# Reading mutations in a minibinder against a VRR-NUC domain-containing protein

Target, VRR-NUC domain-containing protein from Eubacteriales: MNKPKSEANIQSQIRSFVSIEKLGVLFRANVGEAWTGERIEKNADGSITIHNPRRFKSGLPMGFSDLFGVAEMGRAVFIEVKSPTGRLRPDQENFLREMAKRGAFAGVARSPEDAEKIFRGALVGLK
Starting binder, a 64-residue minibinder: MKNYPSFSEIFKNYPGLSPEMAEIMGLIGELFYKKASKEEFDIVQKYIDEGKHKEAIKYLKENL

A model of the two together, with the target as the first chain:
């Protein structure tokens, strides 16, 4: 019996795969603004306590991919991670296509295999 | 060779990208070229996760 994989689990598998196979290195990106702090606790009533809170600003444009990094020869890589059923938003697609137009590796990955193809220059998940 | 542009080439004059993040991305490329350790990349990831962009830049410059 197969359980659905979350985007976070798929993202972790991709980062591990890329590192183990020595394809490059990938970083996580969080687009937008939020509250964060030194420690974040989820309380029993569902609320969240943020210790020593501060404002987070990503400094990243709208549609920026979940993962960014470098491949061999320093080539920039941008990967949007989706669950098997997740759909690419128009702003996400526009970002990835612009990165590909500028010469980066860019694509949508639903598995480590997809990420490997992106690292080889395929436009996975982009027409 | 020229089929593989760097972050600096990709993000030249890119709207919506903060100057600090643009600098971080350029320095990450250089850190990768010097074959930095996983531990060094993990430290950079932590600063990015926390939005501590100036700290990330300082760390990157000190380790290049």
């Amino acid at each position: 019996m197969n359980k659905p994989k979350s985007e976070a689990n798929i993202q972790s598998q991709i980062r591990s795969f890329v590192s183990i196979e020595k394809l490059g290195v990938l970083f996580r990106a969080n687009v937008g603004e939020a509250w964060t702090g030194e420690r974040i606790e989820k309380n029993a009533d569902g609320s969240i306590t943020i210790h020593n809170p501060r404002r987070f600003k990503s400094g990243l444009p709208m549609g920026f991919s979940d993962l960014f990094g470098v491949a061999e020869m320093g080539r920039a890589v941008f990967i949007e991670v989706k669950s098997p059923t997740g759909r690419l938003r128009p702003d996400q697609e526009n970002f990835l296509r612009e990165m590909a137009k500028r010469g980066a590796f860019a694509g949508v990955a639903r598995s480590p295999e997809d990420a490997e193809k992106i690292f080889r220059g395929a436009l996975v998940g982009l027409k | 060779m020229k089929n593989y542009p760097s972050f600096s080439e990709i993000f030249k004059n890119y709207p919506g990208l903060s100057p600090e993040m643009a600098e971080i991305m350029g320095l990450i490329g250089e850190l990768f070229y010097k074959k930095a350790s996983k531990e060094e990349f993990d430290i950079v990831q932590k600063y990015i996760d926390e939005g501590k962009h100036k700290e990330a830049i300082k760390y990157l410059k000190e380790n290049l």

The structures and outcomes below are all computed, not measured: they are likely, but unverified, predictions from a structural model.

## H53T

The starting design is the first baseline. Its H53 sits at the start of helix 4, against the target's S58. What happens if this aromatic, polar side chain becomes a small threonine?

H53T comes out level with the baseline in the prediction, so the baseline stays as it is. The histidine's contact with S58 disappears, and T53 makes no steady contact of its own. Elsewhere, the backbone of the binder's K12 gains a hydrogen bond to the target's R102. The lost contact was probably a minor one at the edge of the interface.

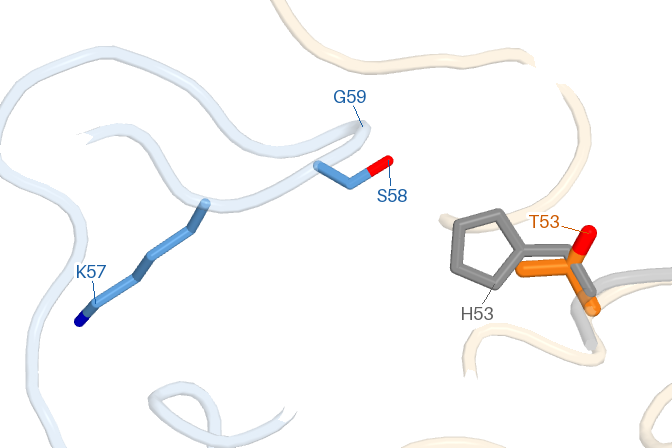
Close-up of H53T, with the old side chain in gray, the new one in orange and the target's K57, S58 and G59 in blue. The close-ups each come from a single predicted structure, whose polar contacts are dashed; the text goes by what most predictions agree on, which may be fewer bonds.

## V44I

V44, in helix 3 of the binder, lies against the target's F27. Does one more carbon on this greasy side chain change the prediction?

The predicted effect of V44I is close to nil, and the baseline is kept. I44 still rests on F27. Around it, the binder's I28 picks up the target's F68, while F32 gains E72 and lets go of V25. Valine and isoleucine are both branched and hydrophobic, which may be why the swap matters so little.

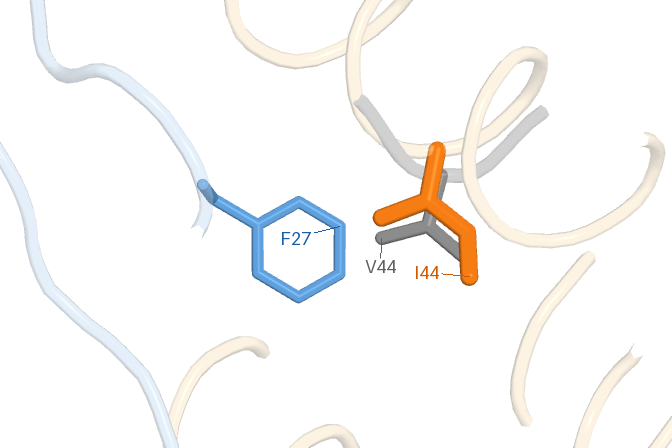
Close-up of V44I beside the target's F27.

## E50S

At the end of helix 3, the backbone of E50 hydrogen-bonds to the target's R54. How does the design fare when the acidic side chain is replaced by a short, neutral one?

E50S neither gains nor loses clearly in the prediction, and it is not carried forward. The hydrogen bond to R54 is gone, and S50 has no steady contact with the target. That the design holds level without it suggests that this single bond contributes little.

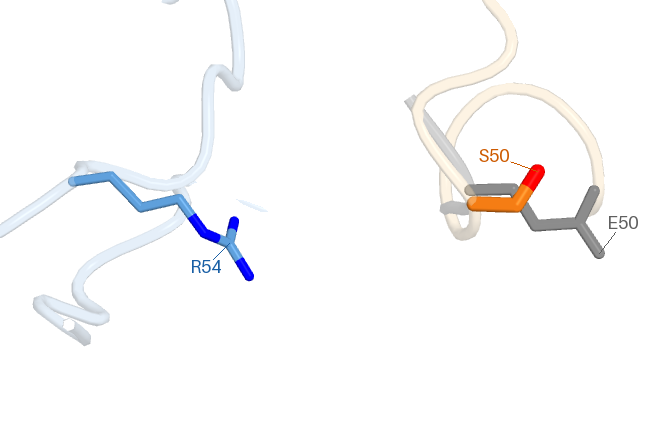
Close-up of E50S near the target's R54.

## Y4V, L17P and E50Q

Here three mutations arrive together. Y4, in the binder's first loop, lies against the target's R75; L17, in a later loop, covers P61; and E50 is again the neighbor of R54. What do they do as a set?

Together they land level with the baseline, which remains unchanged. V4 touches both M73 and R75. P17 makes only faint contact with G59, L60 and P61, and Q50 keeps the backbone hydrogen bond to R54. Nearby, K12 gains its backbone bond to R102, and Y14 trades P61 for E98. Small gains and losses may cancel here, but the set cannot show what each mutation does alone.

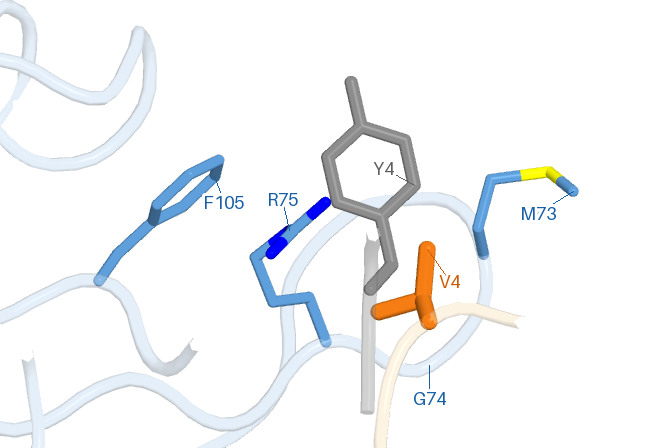
Close-up of Y4V with the target's M73, G74, R75 and F105.

## A22V

A22 is in helix 2 of the binder and has no steady contact with the target. Can a slightly larger hydrophobic side chain there still alter the outcome?

A22V comes out ahead in the prediction and becomes the new baseline. V22 does not touch the target either. The contacts that shift are elsewhere: K12 gains the backbone bond to R102 and Y14 gains E98, while F7 loses G69, Y14 loses P61 and S18 loses G59. This mixed exchange does not explain the gain. An effect within the binder itself is possible, but the contacts do not show one.

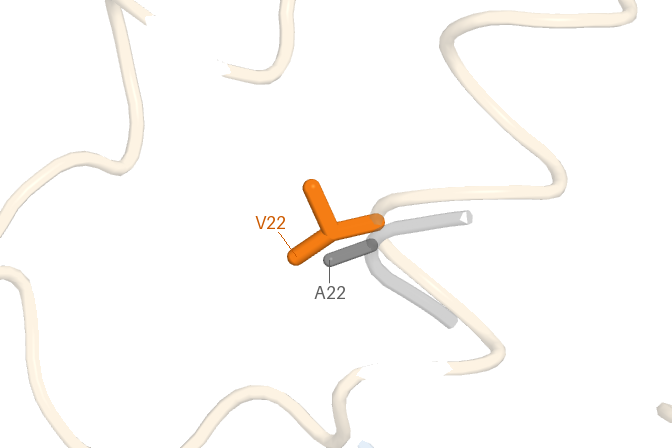
Close-up of A22V, where no target residue is close enough to be drawn.

## F11D, Q45Y and E50Q

F11, in helix 1, sits among the target's F64, F78 and M99. Q45, in helix 3, hydrogen-bonds to R15 and to the backbone of R28, and also lies against F27 and R28. E50 keeps its backbone bond to R54. What follows when these become aspartate, tyrosine and glutamine?

This variant falls far behind in the prediction, and the baseline stays. The model no longer places the binder reliably on the target, so the new side chains have no contacts that can be trusted. A negative charge in place of F11, among hydrophobic residues, is a likely contributor, though three mutations at once leave the blame unassigned.

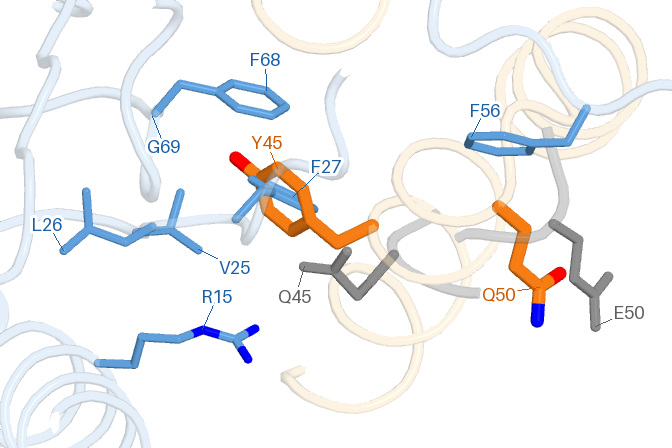
Close-up of Q45Y and E50Q, with the variant laid onto the earlier design's pose, near the target's R15, V25, L26, F27, F56, F68 and G69.

## Y33L

Y33 is in helix 2, and in the current baseline it has no steady contact with the target. What changes if its ring and hydroxyl give way to leucine?

The predicted effect is positive, and Y33L is carried forward. L33 now rests against the target's M73 and G74. Leucine is purely hydrophobic, which plausibly suits the side chain of M73 better than tyrosine with its polar hydroxyl.

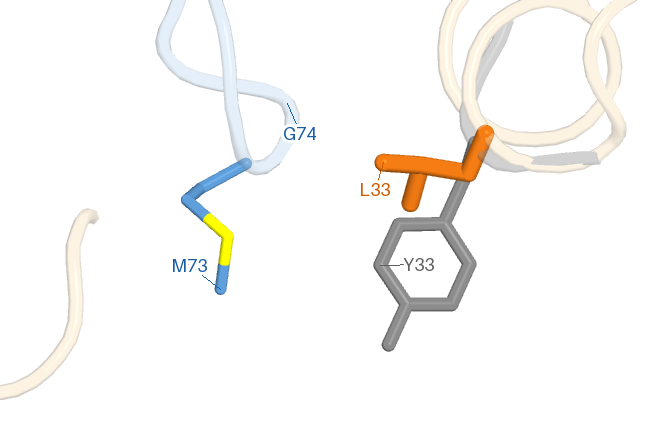
Close-up of Y33L with the target's M73 and G74.

## E30D

E30, also in helix 2, makes no steady contact with the target. Does shortening this acidic side chain matter?

E30D is level with the baseline, which is retained. D30 has no steady contact either, and the negative charge is unchanged. With so little altered, a flat prediction is unsurprising.

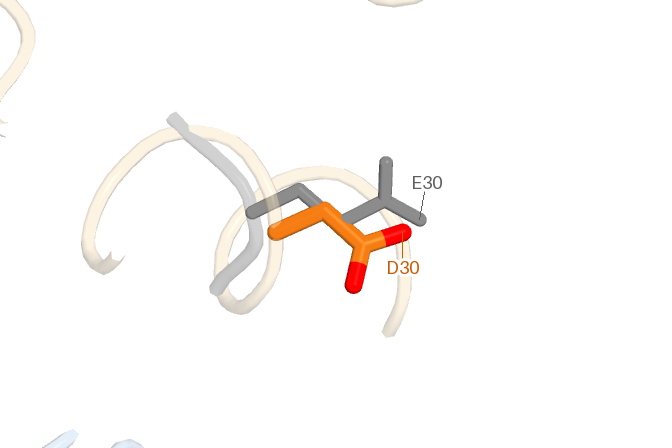
Close-up of E30D, where no target residue is close enough to be drawn.

## M1Q, L17A and E40Q

This variant changes the first residue, the loop residue L17 over the target's P61, and E40 in helix 3. M1 and E40 have no steady contact with the target. How does the trio score against the baseline?

It comes out ahead in the prediction, and all three mutations join the baseline. A17 still sits against P61 despite its smaller size, Q1 makes slight contact with M73, and Q40 stays clear of the target. Elsewhere, Y14 regains P61 and S18 regains G59. Those two recovered contacts may help, but nothing here separates the three mutations, so none can claim the gain.

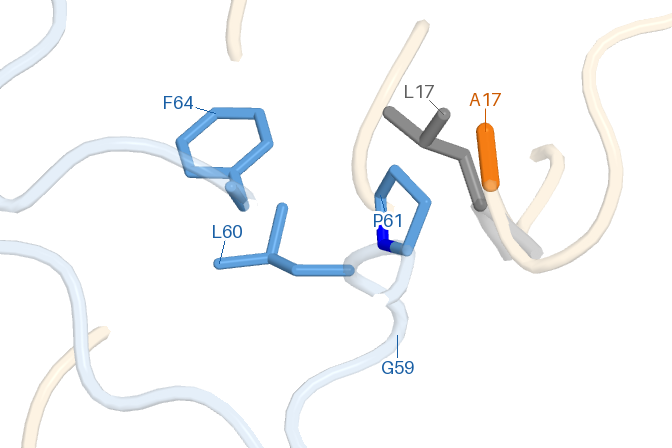
Close-up of L17A with the target's G59, L60, P61 and F64.

## G29T

G29, in helix 2, only grazes the target's V70. Would a side chain at this position improve the fit?

G29T makes no clear difference in the prediction, so the baseline stands. T29 does settle against V70 and G74, and F32 gains A71, but F7 loses its own contact with V70. The new contacts may simply be offset by the lost one.

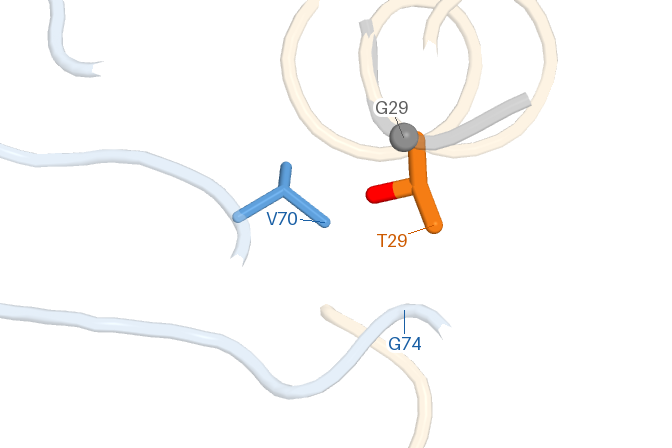
Close-up of G29T with the target's V70 and G74.

## K2S

K2 lies in the loop at the start of the binder, without steady contact with the target. Is its positive charge doing anything useful?

Apparently not much: K2S is level in the prediction and is not adopted. S2 makes no steady contact either, so losing the charge seems to cost nothing at the interface.

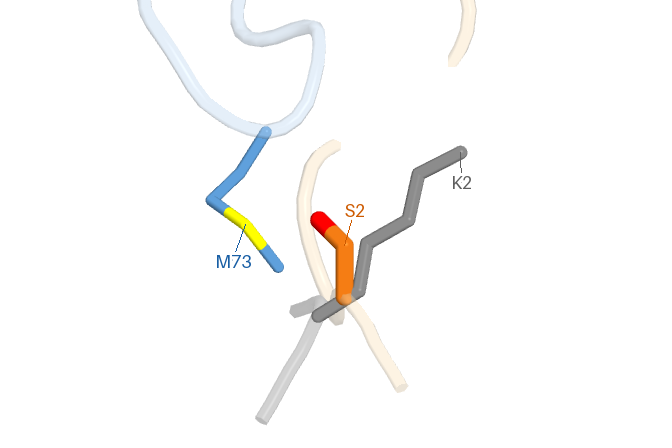
Close-up of K2S near the target's M73.

## F41I

F41, in helix 3, rests on the target's V25 and F27. Can a branched aliphatic side chain stand in for the aromatic ring?

F41I comes out behind in the prediction, and the baseline keeps its phenylalanine. I41 still touches both V25 and F27, so the list of contacts does not account for the loss. One reasonable inference is that the aromatic ring suits F27 better than isoleucine does.

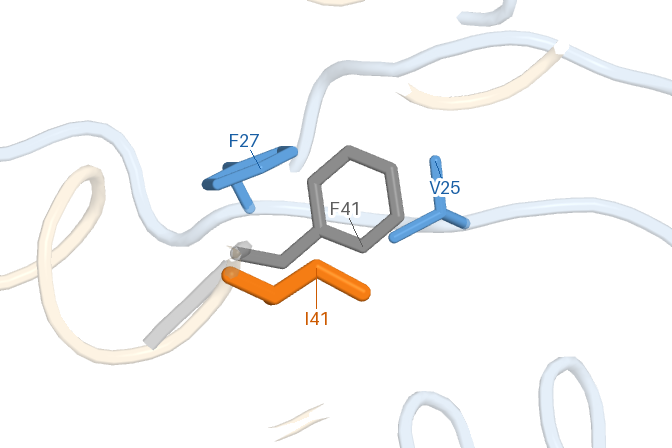
Close-up of F41I with the target's V25 and F27.

## K38Q

K38 is in helix 3 and has no steady contact with the target. What does a neutral, polar glutamine do there?

K38Q stays level with the baseline in the prediction and is set aside. Q38 forms a hydrogen bond to the target's S19, and F32 gains A71. A single polar contact may add little if it only replaces contacts with water.

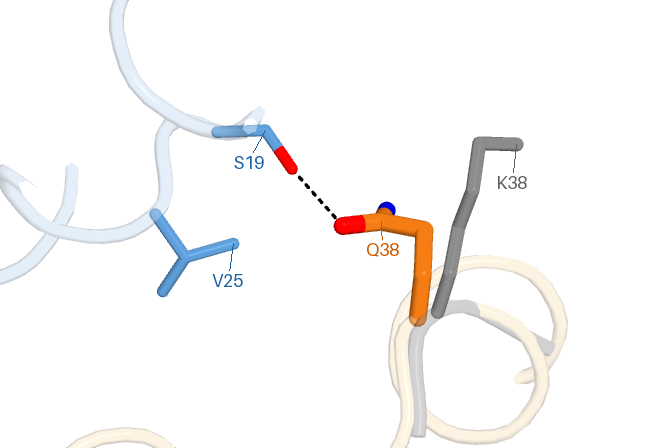
Close-up of K38Q with the target's S19 and V25.

## A56L

A56, in helix 4, does not contact the target. Does a bulkier hydrophobic side chain have an effect from there?

A56L has no clear predicted effect, and the baseline is unchanged. L56 remains out of contact. Elsewhere, F32 gains A71, and I48 gains both F27 and a backbone hydrogen bond to N30. These additions do not translate into a better prediction, and the contacts do not say why.

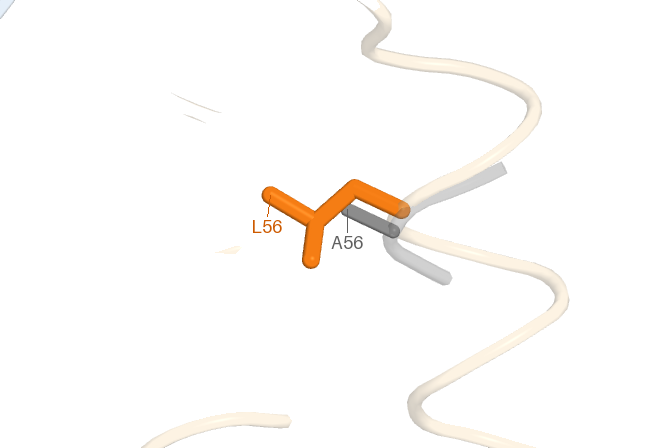
Close-up of A56L, where no target residue is close enough to be drawn.

## Q1G, K2E and V44T

Two mutations fall in the opening loop, where Q1 lightly meets the target's M73 and K2 meets nothing. The third returns to V44, against F27. What does the combination do?

It is level with the baseline, which carries on. G1 loses the slight contact with M73, E2 remains without one, and T44 still lies on F27. Threonine is close to valine in size, which may be why that contact survives.

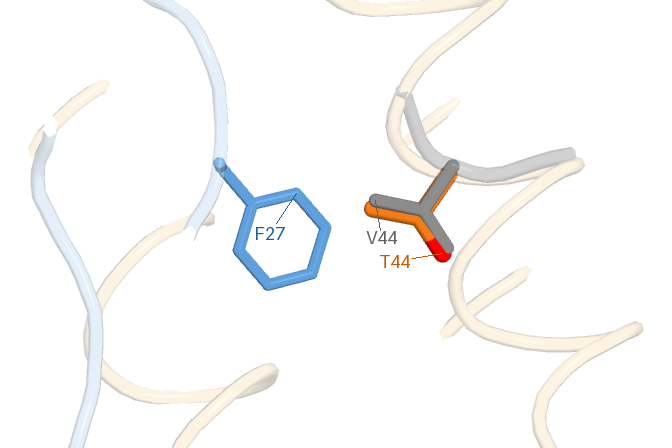
Close-up of V44T beside the target's F27.

## M21Q, M25F and H53E

M21 and M25 are in helix 2: the first covers the target's G59 and L60, the second F64 and F68. H53 now hydrogen-bonds to the backbone of S58 through its side chain. What happens when all three change?

The predicted effect is negative, and the baseline is kept. Q21 gains a hydrogen bond to the backbone of S58 and F25 adds L60, but E53 hardly meets S58, and E50 loses its backbone bond to R54. F32 gains A71, and I48 gains F27 and N30. Placing a polar side chain at M21 may be part of the cost, but the mutations cannot be told apart.

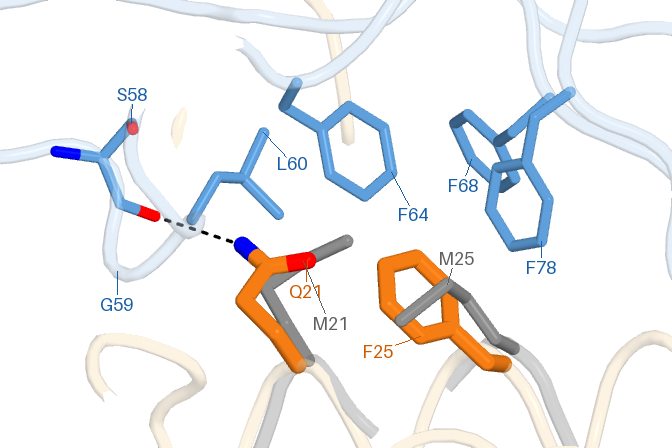
Close-up of M21Q and M25F with the target's S58, G59, L60, F64, F68 and F78.

## F11N

F11 now lies among the target's F64, F78, F95 and M99. Can an uncharged polar side chain take its place?

F11N falls far behind in the prediction, and the baseline stays. N11 has only weak contact with F64, F78, M99 and R102, and A17 loses P61, although F32 gains A71. This is a single mutation, so the loss traces to F11: a small polar side chain probably cannot replace a large hydrophobic one among these residues.

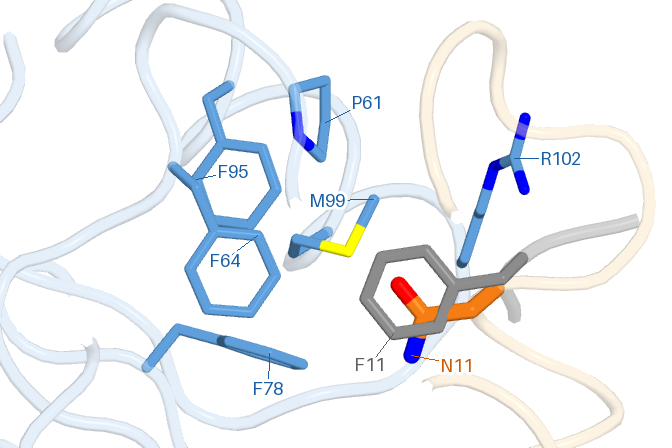
Close-up of F11N with the target's P61, F64, F78, F95, M99 and R102.

## The overall best

The best design is the baseline carrying M1Q, L17A, A22V, Y33L and E40Q. It is predicted to be far better than the starting design, with a confidently modelled interface.

Final binder: QKNYPSFSEIFKNYPGASPEMVEIMGLIGELFLKKASKEQFDIVQKYIDEGKHKEAIKYLKENL

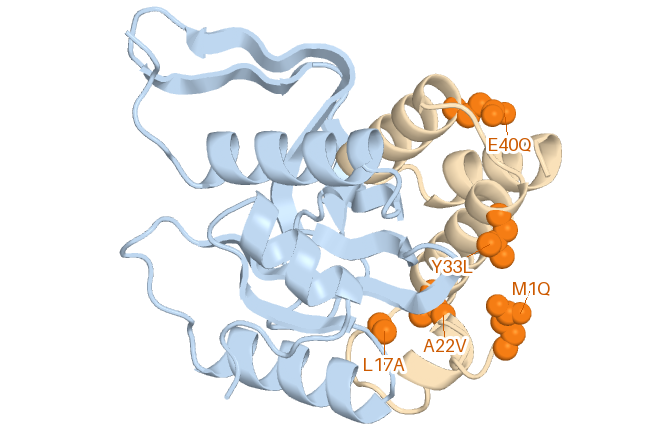
The whole final complex, with the target in pale blue, the binder in pale orange and the side chains that differ from the start as orange spheres.

## What this target wants from a binder

The predictions favor a large hydrophobic side chain at position 11, facing the target's F64, F78, F95 and M99. Asparagine there is costly by itself, and aspartate appears in a variant that fails badly. Position 41, over V25 and F27, favors phenylalanine over isoleucine. Position 44, also on F27, accepts valine or isoleucine, and threonine when tested in company.

At position 33, near M73, leucine is favored over tyrosine. Position 17, by P61, works with alanine, though that mutation was tested only alongside others. Valine at position 22 helps without touching the target, a reminder that a useful mutation need not lie at the interface.

The polar contacts call for more caution. Q45 meets R15 and R28, and D49 forms a salt bridge with R28; a negative charge suits that arginine, but neither position was tested alone. The bond from E50 to R54 seems dispensable, as does the contact of H53 with S58 when threonine replaces it.

Above all, avoid polar or charged side chains at position 11, and do not count on an extra contact to bring a gain: several variants add one and stay level.